Fitting an antibody to an MGMT family protein

The surface this antibody covers is a patchwork of short helices and loops, with a greasy patch on one side, a mix of acidic and basic side chains across the middle, and an arginine-bearing helix on the other side. It belongs to an MGMT family protein from Solirubrobacterales, and the sequence may represent just one domain. Every structure and binding verdict here comes from computation, not experiment.

The target: MAGSANDARIRAQVLDIVRRLQVGRLTTHQAIGDELDVPARYVAYILSREDDPAVPVHRVVREDGSVGGGRRAAALRGALQVEGVPLDDRGRVTDLATRFERPVLDAESRADPATPPERSPLPER

The starting antibody Fv: VH: QVQLVQSGAEMKKPGSSVKVSCKASGGIFFLYNFDWVRQAPGQGLEWMGGIKALRGTTKYAEKFQGRLTITADRATNTAYMELSSLRFEDTAIYYCARPGDSYDYDGALAYWGQGTLVTVSS VL: DIVMTQSPLSLPVTPGEPASISCRSNQSLLTTFGDNFLNWYLQRPGQSPQVLIYFADERAPGVPDRFSGSGSGTDFTLKISRVEAEDVGVYYCMQSLKRPLTFGPGTKVDIK

Predicted starting complex, target first:
């Protein structure tokens, strides 16, 4: 159902990365996906379902500077504009290269060595 | 607006090496991954390997491991492949390819270079 | 590695008639979030491959609507509703779910 513990771990890592993005700093779905070795579209899926307004999902954009489509797109662009992020006339971030932050897992989130894989057959579980 | 422009055709002898360049424009180079695909005369498409330009990490198809090196130069927006110990069967057109923007086109090879013919003969 | 097959391997067509190409994988390309990581390419004579379809059924920008993709899991189909002379070439399916990326053997579509 909720997928594996691996799926839950990936979701937690995505959210950890995104929560730490500061105002005016951006990353991309591809960069997060590359860090976590998952498809960027899965990262987008996770973020599209995130309801916590404290998670700054608008700070994750496509590599061309655009936000995702759908009914949330105008709100995401508006949040970027409120933060002083410039957009062109097609709604794309114009200075993404200078705002880009490479995703880095917190040692606590990535390693979490106190939480062994749930699928391990070993007794340490 | 996305363009991938490859270096010109190469004539090589068996046992030598070839380095093919792929200069990218249209987009922020280090945000994309670059893949290399080859096509022997009259044959299908074969993925060789790729590089994640942001971190420089690479993956290679098993048959090329040990003789293929893929690199990326962020300063010149250029990806490279180098294939060593060339054999007659390495005669092929070599393509670089880049996926589209990940949200919409994840993993697909959306943009392709014009191809570089490498001919291996004595 | 994920093995891709196509049928037919050669498909002579008359302009104005439909064409259909089958692609199969030996592993499911459907993810838990509902996308099929299967793509279709056309390589016209003397040209680089061109993407036609992403995610089994999503046309790439600029691709005419006579091209459509369908299928899920392990079985996929590309259809051309009315073949035109410019549609001649070799059609490849490709899975993008796992590395190594793997292509089908190609289907040569030719006028005759």
């Amino acid at each position: 159902m909720a997928g594996s513990a691996n799926d839950a771990r990936i979701r937690a890592q995505v959210l950890d990365i995104v929560r730490r993005l500061q105002v005016g700093r951006l990353t991309t779905h591809q960069a997060i996906g590359d860090e976590l070795d998952v498809p960027a579209r899965y990262v987008a899926y996770i973020l599209s379902r995130e309801d916590d307004p404290a998670v700054p999902v608008h700070r994750v954009v496509r590599e061309d500077g655009s936000v995702g489509g759908g009914r949330r797109a105008a709100a995401l662009r508006g949040a970027l504009q409120v933060e002083g992020v410039p957009l062109d006339d097609r709604g794309r971030v114009t200075d993404l290269a200078t705002r880009f932050e490479r995703p880095v897992l917190d040692a606590e989130s990535r390693a979490d060595p106190a939480t062994p894989p749930e699928r391990s057959p070993l007794p340490e579980r | 607006q996305v363009q991938l422009v490859q270096s010109g055709a190469e004539m090589k002898k068996p046992g030598s090496s070839v380095k093919v360049s792929c200069k990218a424009s249209g987009g922020i180079f280090f945000l994309y991954n670059f893949d290399w695909v080859r096509q022997a005369p009259g044959q299908g498409l074969e993925w060789m390997g790729g590089i994640k330009a942001l971190r420089g990490t690479t993956k290679y198809a098993e048959k090329f491991q040990g003789r293929l090196t893929i690199t990326a130069d962020r300063a010149t927006n250029t990806a490279y492949m180098e294939l060593s110990s060339l054999r007659f069967e390495d005669t092929a057109i070599y393509y670089c390819a880049r996926p589209g923007d990940s949200y919409d086109y994840d993993g697909a090879l959306a943009y392709w270079g014009q191809g570089t013919l490498v001919t291996v003969s004595s | 590695d994920i093995v891709m097959t196509q049928s037919p391997l050669s498909l002579p067509v008359t302009p104005g008639e439909p064409a259909s190409i089958s692609c199969r994988s030996n592993q499911s390309l459907l993810t838990t979030f509902g996308d099929n990581f299967l793509n279709w390419y056309l390589q016209r004579p003397g040209q680089s491959p061109q993407v036609l379809i992403y995610f089994a059924d999503e046309r790439a920008p600029g691709v005419p609507d006579r091209f459509s993709g369908s299928g899920s899991g392990t079985d996929f189909t590309l259809k051309i509703s009315r073949v035109e002379a410019e549609d001649v070439g070799v059609y490849y399916c490709m899975q993008s779910l796992k590395r190594p990326l793997t292509f089908g053997p190609g289907t040569k579509v030719d006028i005759k």

Antibody residues are marked HC (heavy chain) or LC (light chain) and numbered sequentially along each chain. Unmarked residues belong to the target. A script picks the mutations, and each candidate is built from and compared with the incumbent, the best design so far.

We begin with alanine in place of HC Asp104, in the third heavy-chain binding loop, CDR-H3. Predicted binding hardly changes, and the starting design stays. The aspartate forms a salt bridge with Arg62, while alanine has no stable contact. Perhaps the bridge only just repays the cost of pulling two charges away from water.

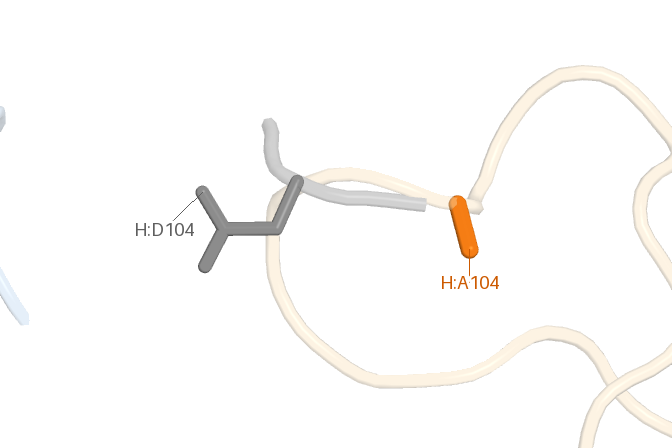
Alanine in place of HC Asp104, with the old side chain gray and the new one orange; target residues, blue in these close-ups, are too distant to appear. Only one of the repeated predictions is pictured each time, with dashes for its possible hydrogen bonds; some don't hold up in repeat predictions, and the text doesn't count them.

Methionine in place of HC Leu31, in CDR-H1, is predicted to destabilize the complex and is dropped. Both side chains nestle against Thr28, Glu63, Leu96 and Phe100, so the contacts alone don't explain the loss. Compact, branched leucine may simply fit better than a longer, floppier chain.

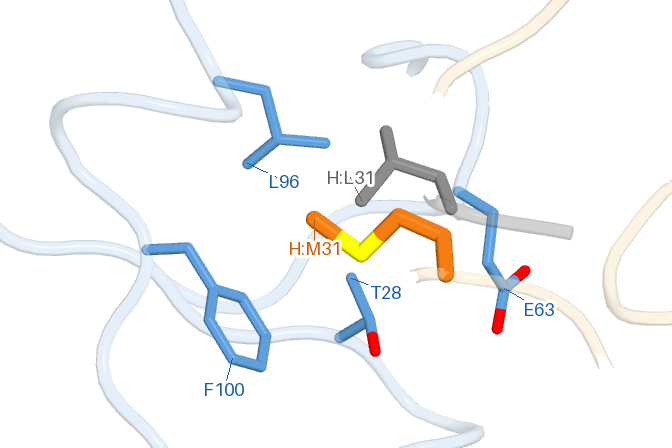
Methionine in place of HC Leu31, among Thr28, Glu63, Leu96 and Phe100.

Over in CDR-H2, a candidate has phenylalanine in place of HC Leu54. This is computed to be unfavorable, so leucine stays. The ring touches the same Phe100 and Arg102, but neighboring HC Arg55 stops resting against Arg102. The extra bulk seems to disturb a neighbor without finding new partners.

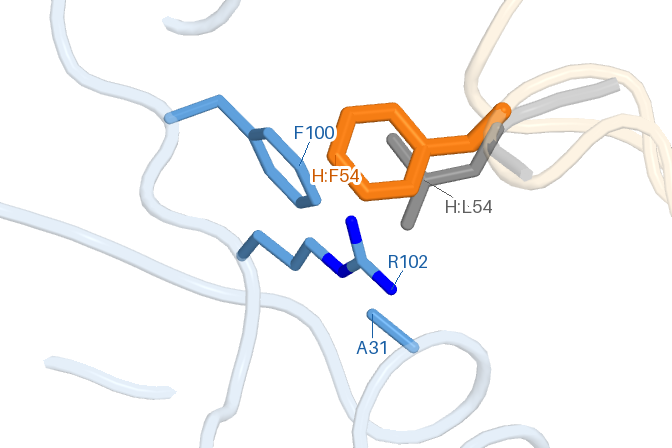
Phenylalanine in place of HC Leu54, near Ala31, Phe100 and Arg102.

Next come two mutations together: glutamate in place of HC Asp106 and, in CDR-L1, tyrosine in place of LC Phe33. The modelled interaction gets stronger, making this the incumbent. Glutamate keeps aspartate's hydrogen bonds to the backbone of Ala40 and Arg41, and still lies against Pro39 and Ala40, though no longer against Arg41. The LC ring keeps Tyr42 and trades Arg41 and Tyr45 for Pro39, while HC Lys52 slips off Asp34. An acid suits the exposed backbone NH groups at the start of a helix, and a longer one may reach them more comfortably, but neither mutation can be credited alone.

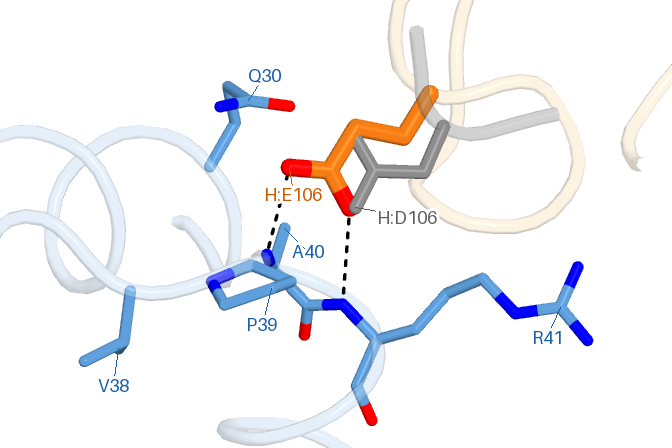
Glutamate in place of HC Asp106, beside Gln30, Val38, Pro39, Ala40 and Arg41.

Arginine in place of HC Tyr32 is predicted to impair binding severely, and the incumbent holds. Tyrosine lies against Glu63, and arginine turns that contact into a salt bridge. However, the antibody shifts on the target, and LC Tyr33 loses Pro39. An attractive charge pair apparently cannot replace the fit of the ring.

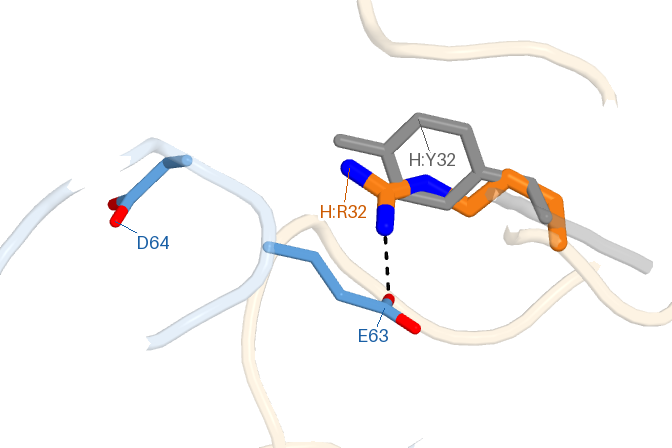
Arginine in place of HC Tyr32, next to Glu63 and Asp64.

Another candidate combines glutamine in place of HC Tyr32 with phenylalanine in place of LC Thr32. The pair is computed to be strongly unfavorable and is discarded. Where threonine had no lasting partner, phenylalanine reaches Met1, Tyr42, Tyr45 and Leu122. But glutamine gives up Glu63 and only grazes Gln30, HC Leu31 also loses Glu63, and the salt bridge from LC Glu58 to Arg41 breaks. Losing the HC ring is a plausible cause, although either mutation could be responsible.

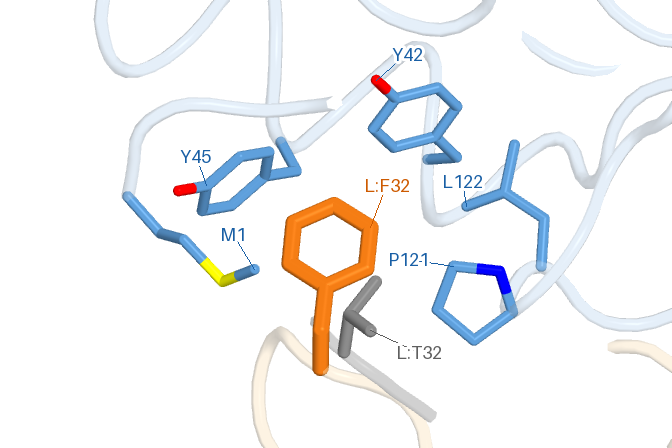
Phenylalanine in place of LC Thr32, with Met1, Tyr42, Tyr45, Pro121 and Leu122.

With serine in place of HC Tyr105, the prediction is for a more stable complex, and the candidate takes over. Neither residue has a steady hold on the target. Next door, HC Glu106 gains contact with Gln30 and loses its hydrogen bond to the Arg41 backbone. The effect looks indirect: shedding a large ring may let CDR-H3 settle differently.

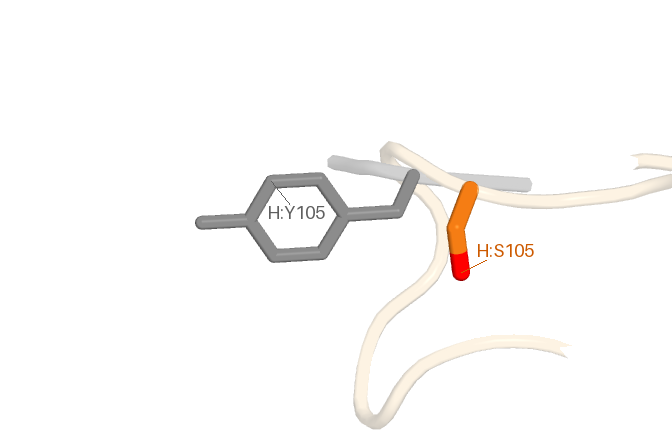
Serine in place of HC Tyr105, with no target residue near enough to show.

Arginine in place of HC Phe30 weakens the modelled interaction and is not kept. Phenylalanine rests on Ala97 and Phe100, whereas arginine offers only a hydrogen bond to the Ala97 backbone. The antibody moves, and salt bridges are both gained and lost elsewhere. This greasy patch probably prefers a nonpolar cover to a charged one.

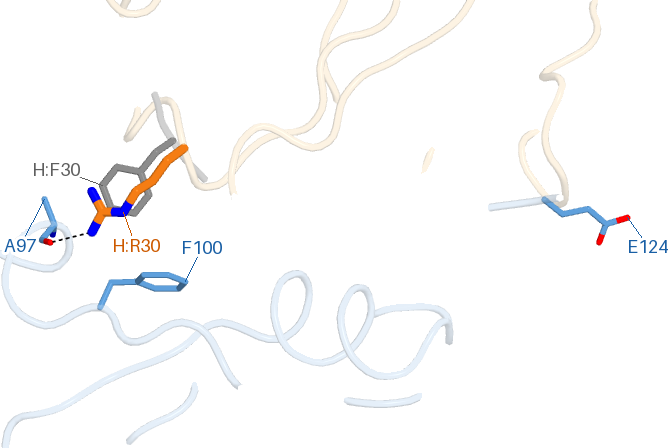
Arginine in place of HC Phe30, with Ala97, Phe100 and Glu124.

At the base of CDR-H3, glycine in place of HC Pro99 is predicted to improve binding, so it joins the incumbent. Neither residue makes a stable target contact. Elsewhere, HC Arg55 gains a hydrogen bond to the Pro103 backbone and HC Glu106 lets go of Gln30. Those changes don't clearly explain the gain, but exchanging rigid proline for flexible glycine could relieve strain in the loop.

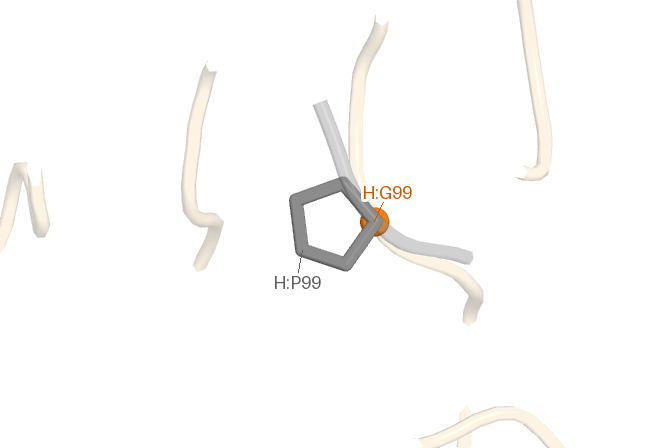
Glycine in place of HC Pro99, with no target residue close by.

Glutamate in place of HC Gly107 arrives together with lysine in place of LC Phe37. They are predicted to destabilize the complex, and both are dropped. Neither new charge finds a steady partner, and the phenylalanine's contact with Pro123 disappears. The cost could come from that lost packing, from restricting the loop at a glycine, or both.

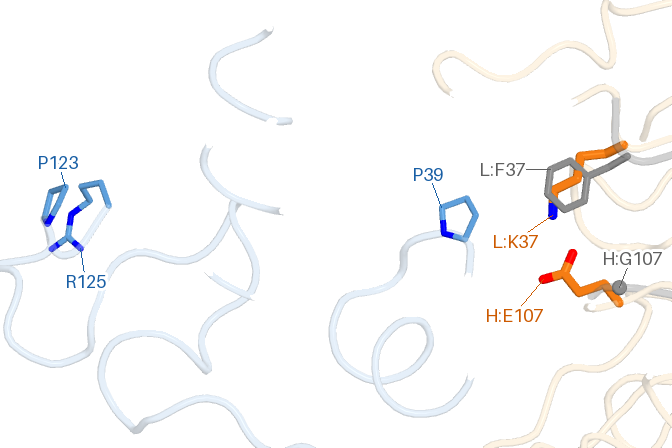
Lysine in place of LC Phe37 and glutamate in place of HC Gly107, with Pro39, Pro123 and Arg125.

Histidine in place of HC Tyr32 is computed to be about neutral, leaving the incumbent in place. In the incumbent, tyrosine both lies on Glu63 and hydrogen bonds to its backbone. Histidine keeps only the packing, and HC Leu31 loses Thr28. Set beside arginine and glutamine, this suggests that a flat ring matters more here than the hydrogen bond.

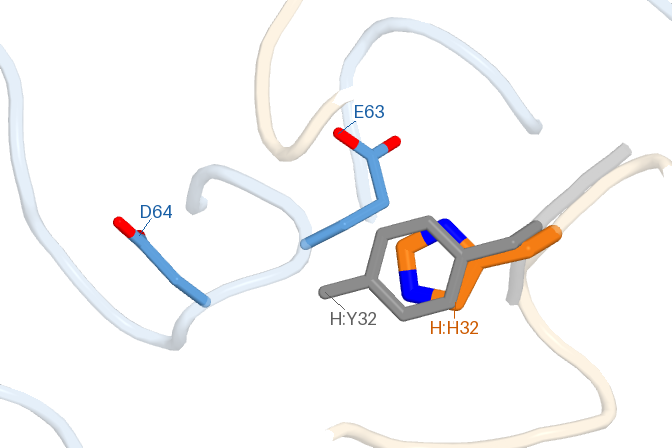
Histidine in place of HC Tyr32, beside Glu63 and Asp64.

Now tyrosine goes in place of both HC Phe30 and HC Ser102. The modelled interaction gets much weaker, so neither survives. HC Tyr30 keeps Phe100 but loses Ala97, and HC Tyr102 touches only Arg62, as serine does. The antibody is displaced and HC Leu31 leaves Thr28. Crowding is a reasonable guess, though it can't be pinned on either site.

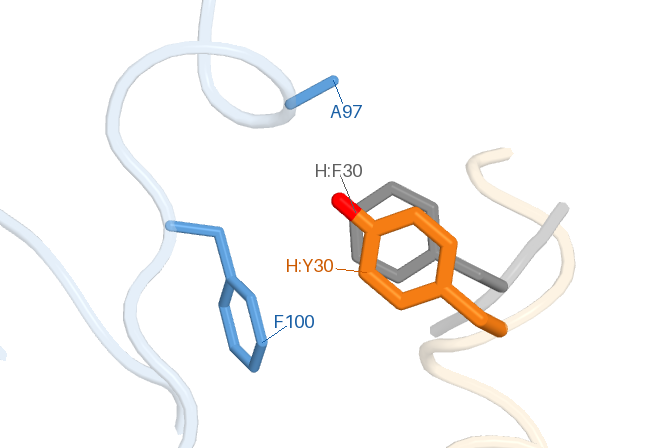
Tyrosine in place of HC Phe30, near Ala97 and Phe100.

Tyrosine in place of HC Ile28, paired with tryptophan in place of HC Ser102, is predicted to impair binding and is set aside. The tyrosine keeps isoleucine's contacts with Leu96 and Ala97 and adds backbone hydrogen bonds to Val93, Thr94 and Leu96. Tryptophan still meets only Arg62. As the antibody shifts, HC Asp101 loses a backbone hydrogen bond with Asp64, HC Tyr103 loses His29, and HC Leu31 loses Thr28. Both candidates with a large ring at HC 102 fare poorly, which hints at limited room, but neither tests it alone.

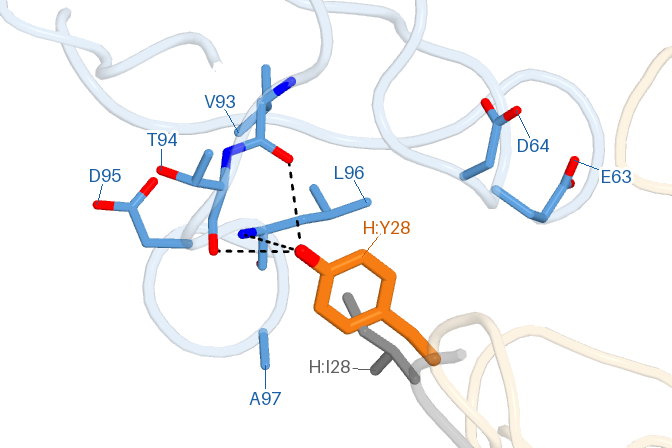
Tyrosine in place of HC Ile28, with Glu63, Asp64 and the stretch from Val93 to Ala97.

Tyrosine in place of HC Leu31 is computed to be highly unfavorable, and leucine remains. The new residue keeps Glu63, Leu96 and Phe100, loses Thr28, and makes hydrogen bonds with Gln30, Leu96 and Ala97. Yet the antibody repositions, pulling HC Ile28 off Leu96 and HC Phe30 off Ala97. As with methionine, the site appears to favor leucine's shape, and the ring may wedge its neighbors away.

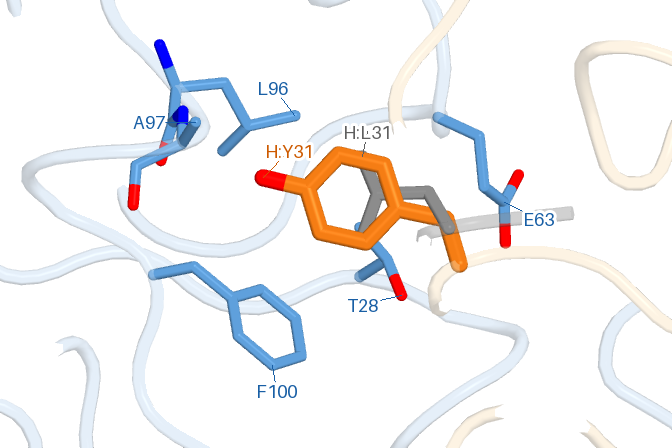
Tyrosine in place of HC Leu31, among Thr28, Glu63, Leu96, Ala97 and Phe100.

Lysine in place of HC Arg55 leaves predicted binding essentially level, so the incumbent stays. Lysine preserves the salt bridge with Glu35 and the packing against Arg102. It loses the hydrogen bond to the Pro103 backbone, but also avoids arginine's close approach to the like charge of Arg102. These effects may cancel.

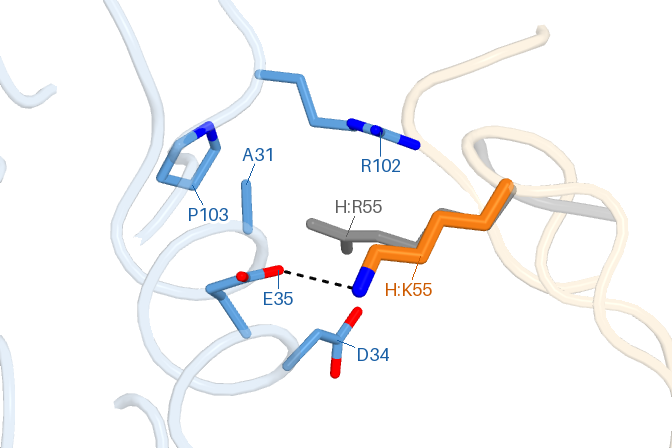
Lysine in place of HC Arg55, with Ala31, Asp34, Glu35, Arg102 and Pro103.

Serine in place of HC Asp35 makes no clear difference to the modelled interaction and is not adopted. Neither residue engages the target steadily. HC Glu106 regains its hydrogen bond to the Arg41 backbone, apparently with little consequence.

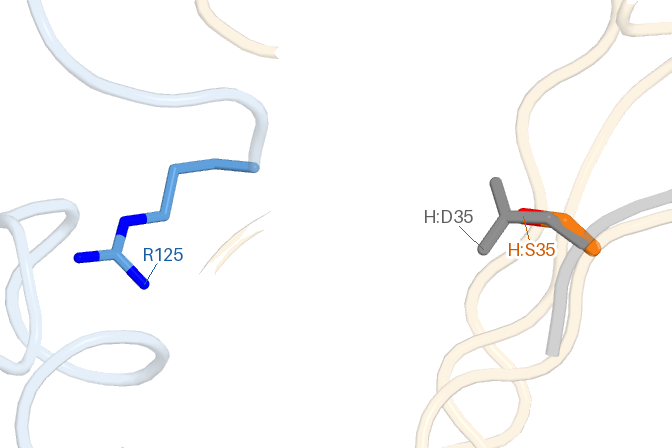
Serine in place of HC Asp35, with Arg125.

The best design overall carries HC Gly99, HC Ser105, HC Glu106 and LC Tyr33. It is predicted to bind far better than the starting antibody, with a confidently modelled interface.

Its sequence: VH: QVQLVQSGAEMKKPGSSVKVSCKASGGIFFLYNFDWVRQAPGQGLEWMGGIKALRGTTKYAEKFQGRLTITADRATNTAYMELSSLRFEDTAIYYCARGGDSYDSEGALAYWGQGTLVTVSS VL: DIVMTQSPLSLPVTPGEPASISCRSNQSLLTTYGDNFLNWYLQRPGQSPQVLIYFADERAPGVPDRFSGSGSGTDFTLKISRVEAEDVGVYYCMQSLKRPLTFGPGTKVDIK

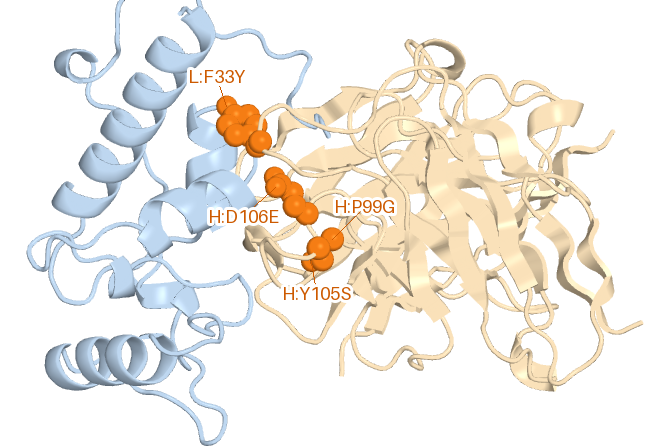
The final complex, with the target pale blue, the antibody pale orange and the mutated side chains as orange spheres.

So what does this target want? The predictions favor a close-fitting nonpolar cover over Leu96, Ala97 and Phe100, supplied by HC Ile28, HC Phe30, HC Leu31 and HC Leu54, with leucine preferred at the last two. They favor a ring at HC 32 against Glu63, and accept either arginine or lysine at HC 55 facing Glu35. Around Pro39 to Tyr42, they favor HC Glu106 together with LC Tyr33. In the final model, HC Tyr103 also spans His29, Ala44 and Arg62, while LC Asp35 and LC Glu58 pair with Arg41, though these positions go untested.

Within CDR-H3, the predictions favor small residues at HC 99 and HC 105, even without direct contact. They argue against extra bulk or charge on the greasy patch and, more tentatively, against large rings at HC 102. Above all, they give little reward for a new hydrogen bond or salt bridge that comes at the expense of the existing fit.